Scientist: The target is a putative HTH-type transcriptional regulator from Methanosphaera: MKNSCKNPENISIGFLFSLFLKNQKIYFNKSLKQNNITIAHAPLLIMLLGYDDFIYQKDLVKKLYIDNALATRYLRKLEEEGLIERQEDNENRRQNKIKLTTKGRKLAKNIYREKIRYENQIIKDVIQKDEFIEILFKIIKNSEEINEKQEE

The starting minibinder is: MGGLIAFFLGLEDEDDIKELDKILESGDKEAFVKFVEEKGVKFPERLYDLFMKHEKHLSKWFQ

Structure prediction before any mutation:
């Protein structure tokens, strides 16, 4: 007799992950507050760090797979905070080009460092770190296989 | 996409980000594996497969 409703550990794996993600978001939003942005703006800054010169807004938005209206709102906020500059393309006036400012580049690098620092702190005292990562890979693979099977 | 993947790998050096971006644009998995292994990244083949399979969701980490 199988009881698929029982959890042998008496705790939800999904709930534990949700608490971790909530705490992670709190940490990063707190660290970004003095620049008047949230972690939601960070992918734009992070992607721009890979470019020394202007890049088209449409290409940035496409590479990030984010909604264009949402990206426009975020880019406006980043410009207001002096983190990016926008420039109309002289050859294509319908397209803006985007570049990190010196302030924006400094913040983008700091986001990298804060992520590294955060993850080092949360994993301190964890024994067998590689085994822990292998377990996470397996859980992810199992969840992907379940989802793929449901689509058949 | 080099910037996001470098972020998840903990590679903050701007030259590393640019090289990673070139490798990813080429689609050369062996070049990716060699590059990140030299930087001390573990599980490079599985990470490559994971990043490419979930490319559309990488920005969701921030939401």
């Amino acid at each position: 007799m199988k009881n698929s409703c029982k959890n042998p550990e008496n705790i939800s794996i999904g709930f534990l992950f949700s608490l971790f993600l909530k705490n992670q978001k709190i940490y990063f939003n707190k660290s970004l507050k003095q620049n008047n942005i949230t972690i939601a703006h960070a992918p734009l800054l992070i992607m721009l760090l890979g470019y020394d010169d202007f890049i088209y807004q449409k290409d940035l938005v496409k590479k990030l797979y984010i909604d264009n209206a949402l990206a426009t709102r975020y880019l406006r906020k980043l410009e207001e905070e002096g983190l990016i500059e926008r420039q109309e393309d002289n050859e294509n006036r319908r397209q803006n080009k985007i570049k990190l400012t010196t302030k924006g580049r400094k913040l983008a690098k700091n986001i990298y460092r804060e992520k590294i620092r955060y993850e080092n702190q949360i994993i301190k005292d964890v024994i067998q770190k590689d085994e822990f990562i292998e377990i996470l890979f397996k859980i992810i693979k199992n969840s992907e296989e379940i989802n793929e099977k449901q689509e058949e | 996409m080099g910037g996001l993947i470098a972020f998840f790998l903990g590679l903050e050096d701007e030259d590393d980000i640019k090289e990673l971006d070139k490798i990813l644009e080429s689609g050369d998995k062996e070049a990716f594996v060699k590059f990140v292994e030299e930087k001390g990244v573990k599980f490079p083949e599985r990470l490559y497969d994971l990043f490419m399979k979930h490319e559309k969701h990488l920005s969701k980490w921030f939401q």

How does it sit?

Colleague: Its first helix lies against the target's Pro43, Ile46, Met47 and Tyr112. Its second pairs charges with the target's Arg105 and Lys109, while its fourth reaches the target's Phe137, Tyr65 and Phe28. All structures and binding outcomes here are computed, with nothing measured.

Scientist: Taking each design against the best so far, the template, what about the binder's glycine 3 to lysine and leucine 4 to tryptophan? The glycine's backbone hydrogen-bonds to the target's Tyr112, and the leucine rests on Pro43, Met47 and Leu64.

Colleague: That design underperforms badly in silico. The lysine reaches the target's Met47, Gly50 and Tyr51, while the tryptophan trades Met47 for Ile46. Their combined bulk may unseat the helix.

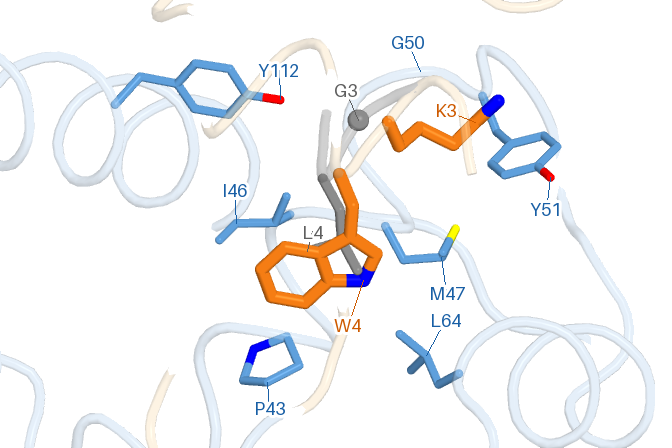
Leucine 4 to tryptophan and glycine 3 to lysine near the target's Pro43, Ile46 and Met47, with old side chains gray, new ones orange and target residues blue. In every panel, a dashed line is a polar contact in that particular model; the description keeps to bonds found in a majority of the models.

Scientist: And arginine 46 to glutamine with serine 59 to alanine? The arginine pairs with the target's Glu134 and touches Phe137; the serine hydrogen-bonds to Leu64's backbone.

Colleague: The prediction is essentially level. Both polar links go, but contact with Phe137 and Leu64 remains, so neither link seems essential.

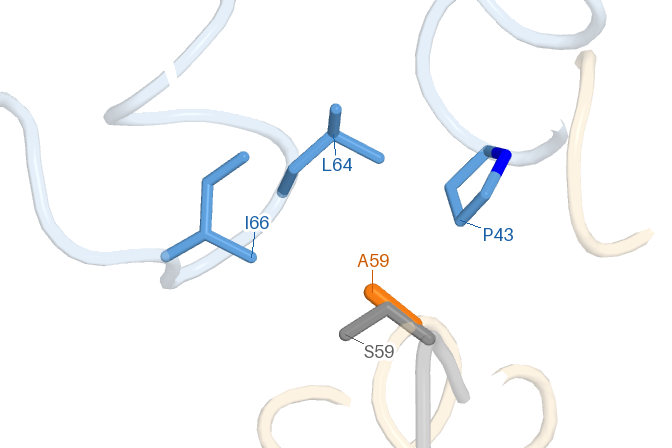
Serine 59 to alanine beside the target's Pro43, Leu64 and Ile66.

Scientist: What about glycine 3 to tryptophan, glutamate 55 to valine and glutamine 63 to leucine? These touch the target's Tyr112, Tyr65 and Lys25, respectively.

Colleague: It is a poorer predicted binder. The valine keeps Tyr65, the leucine finds the target's Phe28 and Ile39, and the tryptophan meets Leu49 and Gly50. But the binder's Leu4 loses its hydrophobic partners, perhaps displaced by the neighboring ring.

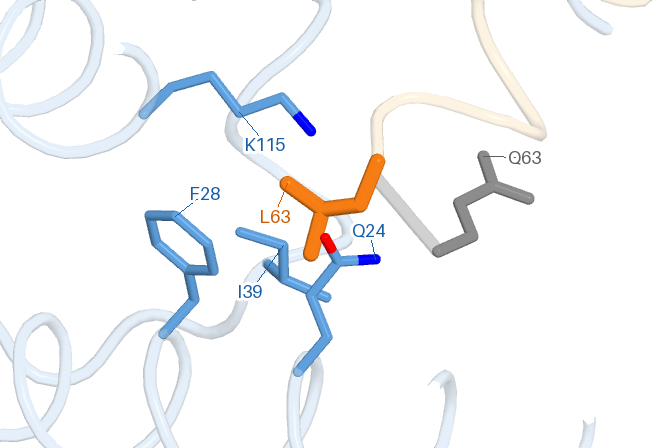
Glutamine 63 to leucine near the target's Gln24, Phe28 and Ile39, with the old binder laid onto the new pose.

Scientist: Suppose we take glycine 3 to alanine, phenylalanine 7 to leucine and aspartate 21 to asparagine. The glycine bonds to the target's Tyr112, the phenylalanine sits among Ile46, Ile111, Tyr112 and Lys115, and the aspartate grazes Tyr51.

Colleague: This comes out ahead in the prediction and becomes the template. The alanine meets the target's Ile46 and Met47, the leucine shifts toward Ile116, and the asparagine hydrogen-bonds to Gly50's backbone. Alanine's helix preference or that new bond could help, though the effects are inseparable.

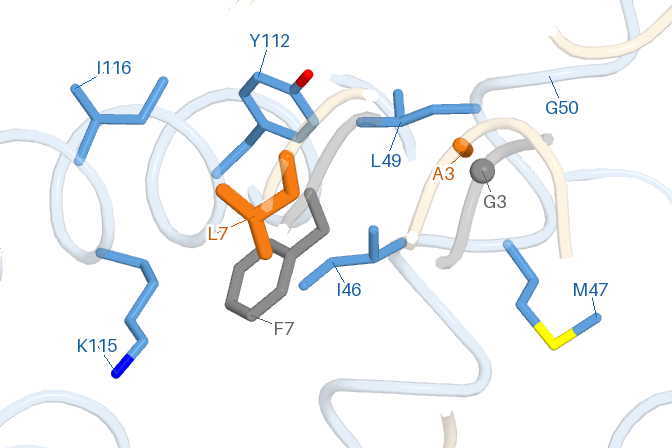
Phenylalanine 7 to leucine and glycine 3 to alanine near the target's Ile46, Met47 and Tyr112.

Scientist: From there, alanine 3 to glycine, alanine 6 to leucine and isoleucine 17 to valine? The first touches the target's Ile46 and Met47, the others Tyr112.

Colleague: The calculation strongly disfavors it. The new leucine reaches Ile46 and Tyr112, but the smaller residues hardly reach the target, and the binder's Leu4 leaves its patch. The helix probably shifts.

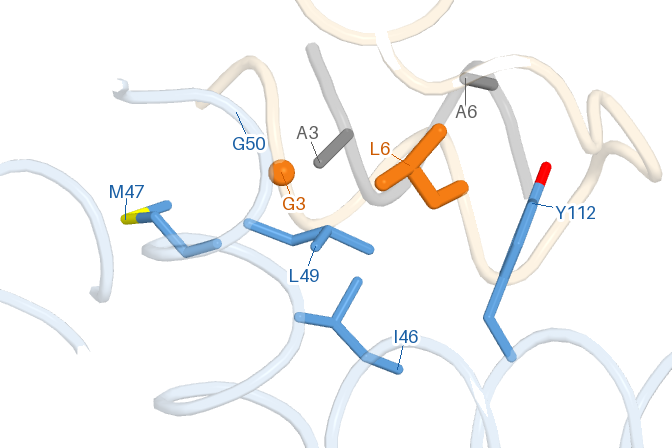
Alanine 3 to glycine and alanine 6 to leucine near the target's Ile46, Met47 and Tyr112.

Scientist: How about leucine 7 to isoleucine, leucine 11 to valine and phenylalanine 62 to tyrosine? Both leucines contact the target's Tyr112; the phenylalanine nestles among Phe28, Ile39, Ala42 and Pro43.

Colleague: They are predicted to destabilize the complex greatly. The isoleucine loses the target's Ile116, the valine keeps its backbone bond, and the tyrosine leaves Phe28 and Ala42. Its hydroxyl may suit that greasy site poorly.

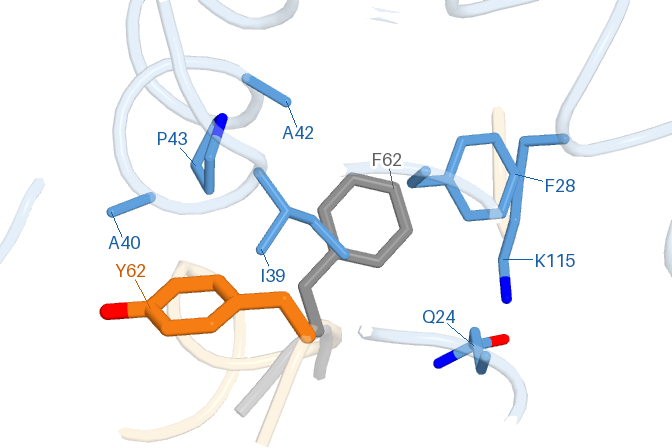
Phenylalanine 62 to tyrosine near the target's Phe28, Ile39 and Pro43.

Scientist: And alanine 3 to isoleucine, leucine 4 to arginine and leucine 7 to lysine? Together they cover the target's Pro43, Ile46, Met47 and Tyr112.

Colleague: That falls far behind in the prediction, with no reliable placement to inspect. Burying charges on a hydrophobic surface is a plausible cost.

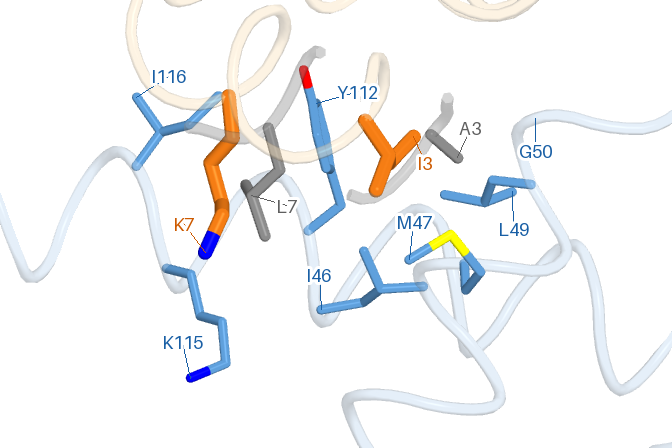
Leucine 7 to lysine and alanine 3 to isoleucine with the target's Ile46, Met47 and Tyr112.

Scientist: What of leucine 4 to lysine, leucine 7 to isoleucine and glutamate 25 to aspartate? The leucines cover that same surface, and the glutamate hydrogen-bonds to the target's Tyr51.

Colleague: It is a much poorer predicted binder. The lysine loses the target's Met47, the isoleucine trades Ile116 for Ile46, and the shorter acid misses Tyr51. Misplaced charge and reduced reach may both count.

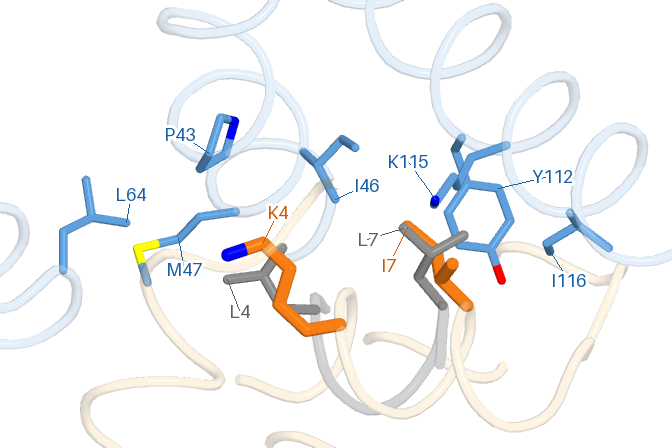
Leucine 7 to isoleucine and leucine 4 to lysine near the target's Pro43, Ile46 and Tyr112.

Scientist: Consider alanine 3 to glycine, leucine 11 to isoleucine and serine 59 to alanine. They touch the target's Ile46 and Met47, Tyr112, and Leu64, respectively.

Colleague: The design underperforms in silico. The glycine gains a backbone bond to Tyr112 but gives up its packing, while the other positions lose their hydrogen bonds. Serine 59 to alanine appeared harmless earlier, so I suspect the other changes.

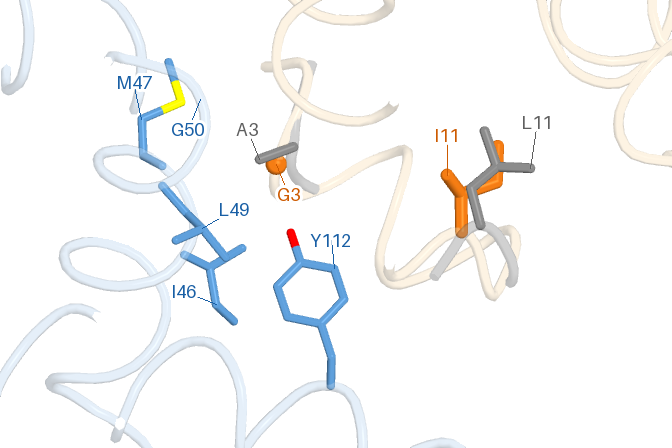
Alanine 3 to glycine and leucine 11 to isoleucine near the target's Ile46, Met47 and Tyr112.

Scientist: And alanine 6 to glycine, glutamate 12 to isoleucine and lysine 53 to arginine? The alanine's backbone bonds to the target's Tyr112, the glutamate touches Ile116, and the lysine pairs with Glu144 and Glu148.

Colleague: It is heavily disfavored by the calculation. The glycine loses its bond, the isoleucine moves to the target's Tyr112 and Arg113, and the arginine keeps only Glu144. Glycine may also loosen the helix.

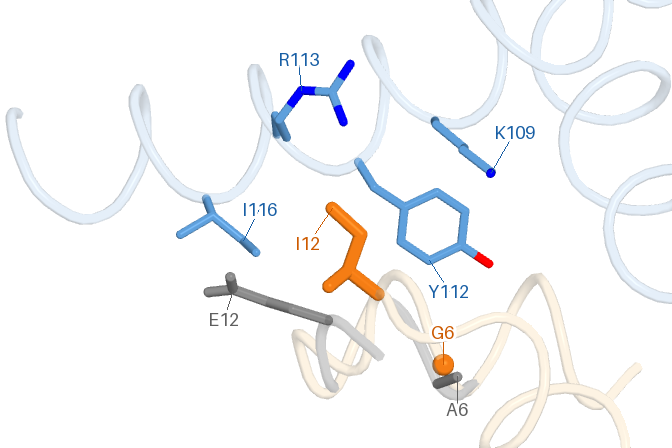
Glutamate 12 to isoleucine and alanine 6 to glycine near the target's Tyr112, Arg113 and Ile116.

Scientist: What about leucine 4 to tyrosine, glutamate 25 to phenylalanine and arginine 46 to tryptophan? Their target partners include Met47, Tyr51 and Glu134, respectively.

Colleague: This underperforms severely in silico, and its placement is too uncertain to read contacts. The rings may crowd the interface while removing polar links.

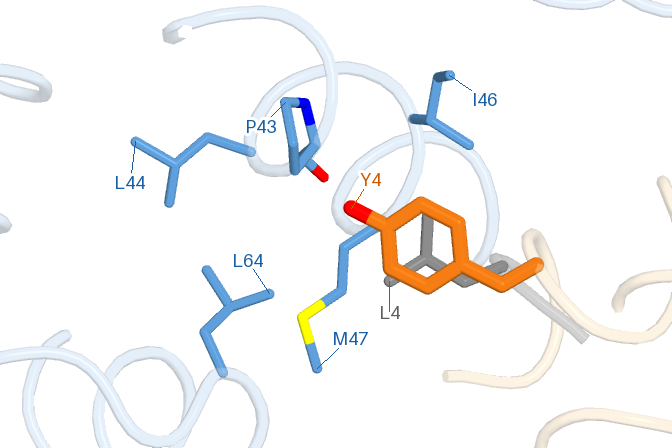
Leucine 4 to tyrosine with the target's Pro43, Ile46 and Met47.

Scientist: Then leucine 7 to methionine, glutamate 14 to arginine and phenylalanine 43 to tryptophan? The leucine lies on the target's Tyr112, the glutamate pairs with Arg105 and Lys109, and the phenylalanine skims Glu134.

Colleague: The calculation shows little difference. The methionine keeps Tyr112, the arginine finds the target's Asp52 but faces like charges, and the tryptophan bonds to Glu134 and covers Phe137. Gains and losses may cancel.

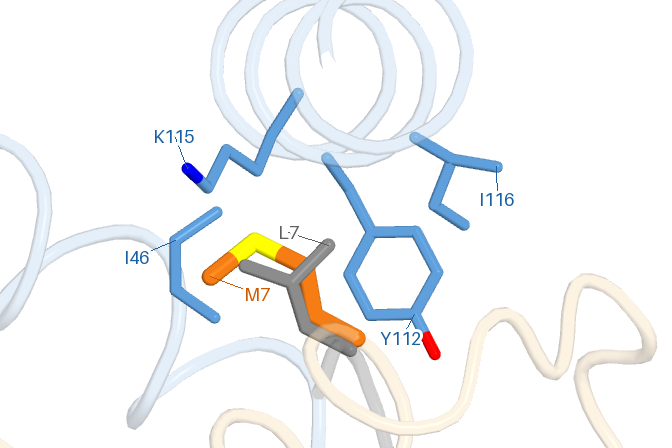
Leucine 7 to methionine near the target's Ile46, Tyr112 and Lys115.

Scientist: And methionine 1 to tryptophan, isoleucine 17 to valine and lysine 60 to phenylalanine? The isoleucine touches the target's Tyr112; the others only brush the target.

Colleague: It comes out behind in the prediction. The valine retains Tyr112, the tryptophan meets the target's Lys63, and the phenylalanine meets Tyr65 and Ile66. Those contacts don't explain the drop.

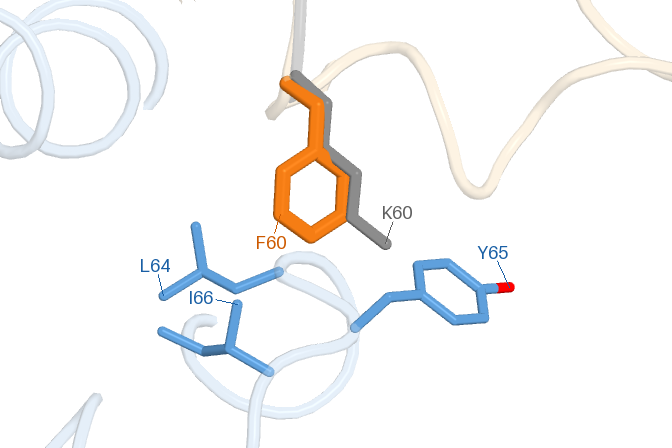
Lysine 60 to phenylalanine beside the target's Leu64, Tyr65 and Ile66.

Scientist: What about leucine 7 to phenylalanine and leucine 11 to phenylalanine? Both backbones bond to the target's Tyr112, and the first also touches Lys115 and Ile116.

Colleague: The pair is favored by the calculation and is carried forward. The binder's Phe7 again fits among the target's Ile46, Ile111, Tyr112 and Lys115, while its Phe11 makes only glancing contact. The ring at 7 probably fills that pocket better, though neither change is isolated.

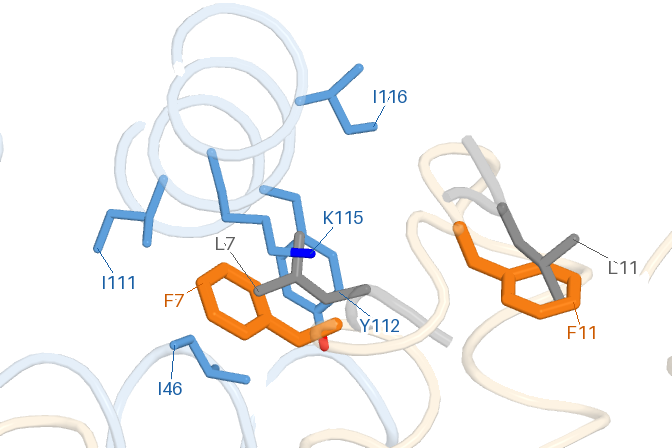
Leucine 7 and leucine 11, each to phenylalanine, near the target's Ile111, Tyr112 and Ile116.

Scientist: On that template, glycine 2 to phenylalanine and tryptophan 61 to leucine? The glycine grazes the target's Met47; the tryptophan rests against Gln24 and Phe28.

Colleague: That is a far poorer predicted binder. Neither replacement settles on the target, and the binder's backbone bonds to the target's Lys115 disappear. Leucine may lack the reach needed at 61.

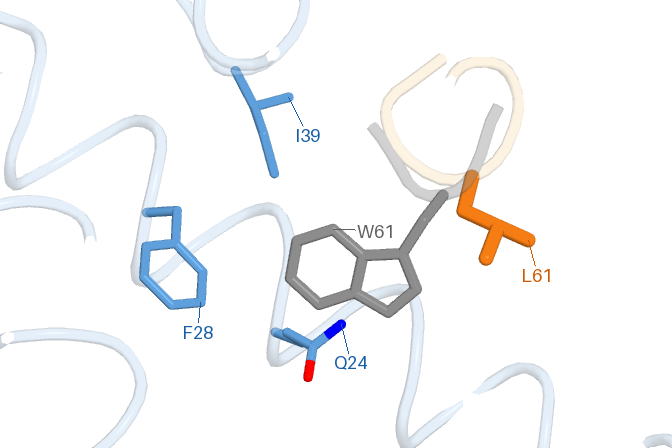
Tryptophan 61 to leucine near the target's Gln24, Phe28 and Ile39.

Scientist: How about arginine 46 to isoleucine, serine 59 to phenylalanine and tryptophan 61 to tyrosine? They touch the target's Glu134 and Phe137, Leu64, and Gln24 and Phe28, respectively.

Colleague: It roughly ties in silico, so the template stays. The phenylalanine enters a pocket formed by the target's Pro43, Leu64, Ile66, Leu70 and Tyr74, and the tyrosine hydrogen-bonds to Gln24. Losing the Glu134 salt bridge and the Lys115 backbone bonds may offset that.

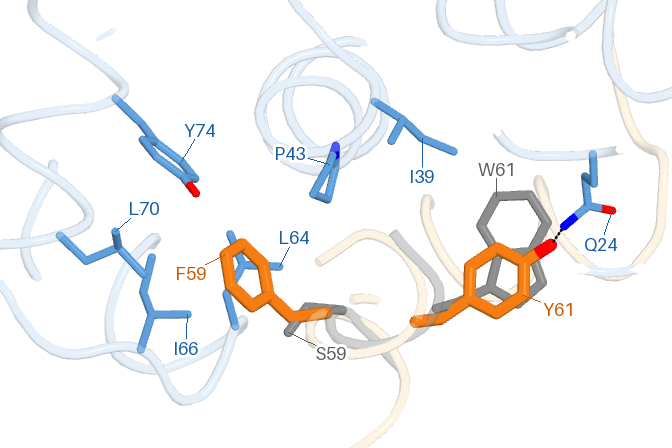
Serine 59 to phenylalanine and tryptophan 61 to tyrosine near the target's Gln24, Leu64 and Tyr74.

Scientist: And phenylalanine 7 to tyrosine, with serine 59 to phenylalanine and tryptophan 61 to tyrosine? The old residues touch the target's Ile111 pocket, Leu64, and Gln24 and Phe28, respectively.

Colleague: This outperforms the template in silico and replaces it. The binder's Tyr7 keeps its pocket and Lys115 bond, its Phe59 and Tyr61 sit as in the previous design, and its Gln63 gains hydrogen bonds to the target's Ala40 backbone and Tyr74. The edge over that design could come from Tyr7, from keeping the binder's Arg46, or both.

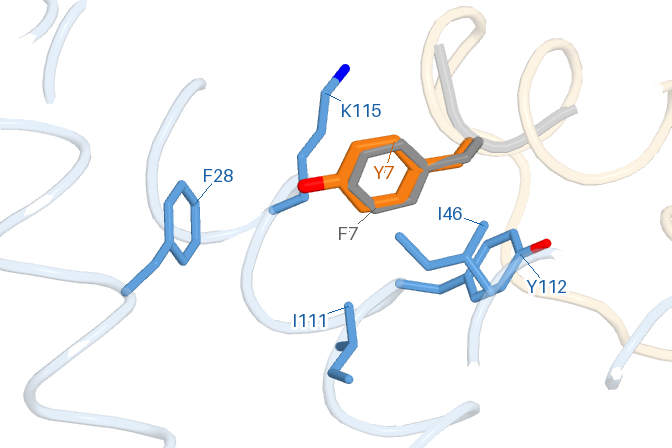
Phenylalanine 7 to tyrosine near the target's Ile46, Ile111, Tyr112 and Lys115.

Scientist: Which design is best overall?

Colleague: That one, a far better predicted binder than the start, with a confidently modelled interface: MGALIAYFLGFEDEDDIKELNKILESGDKEAFVKFVEEKGVKFPERLYDLFMKHEKHLFKYFQ

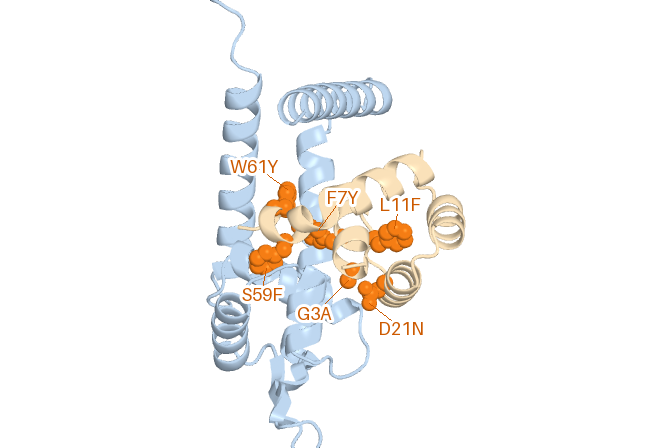
The final complex, target pale blue and binder pale orange, with side chains that differ from the start as orange spheres.

Scientist: So what does this target want?

Colleague: The predictions favor a snug first helix, with alanine at binder position 3, leucine at 4 against the target's Pro43 and Ile46, and an aromatic ring at 7 beside its Ile111 and Tyr112. The favored design also has phenylalanines at 59 and 62 in hydrophobic sites, and tyrosine at 61 reaching the target's Gln24. Around these, the binder's Asn21, Glu25 and Lys53 supply hydrogen bonds and complementary charge.

Because the changes come in groups, the cautions are inferences too. The predictions argue against bulk at 3, charges or large rings at 4, isoleucine or lysine at 7, new glycines in the first helix, leucine at 61 and a hydroxyl at 62.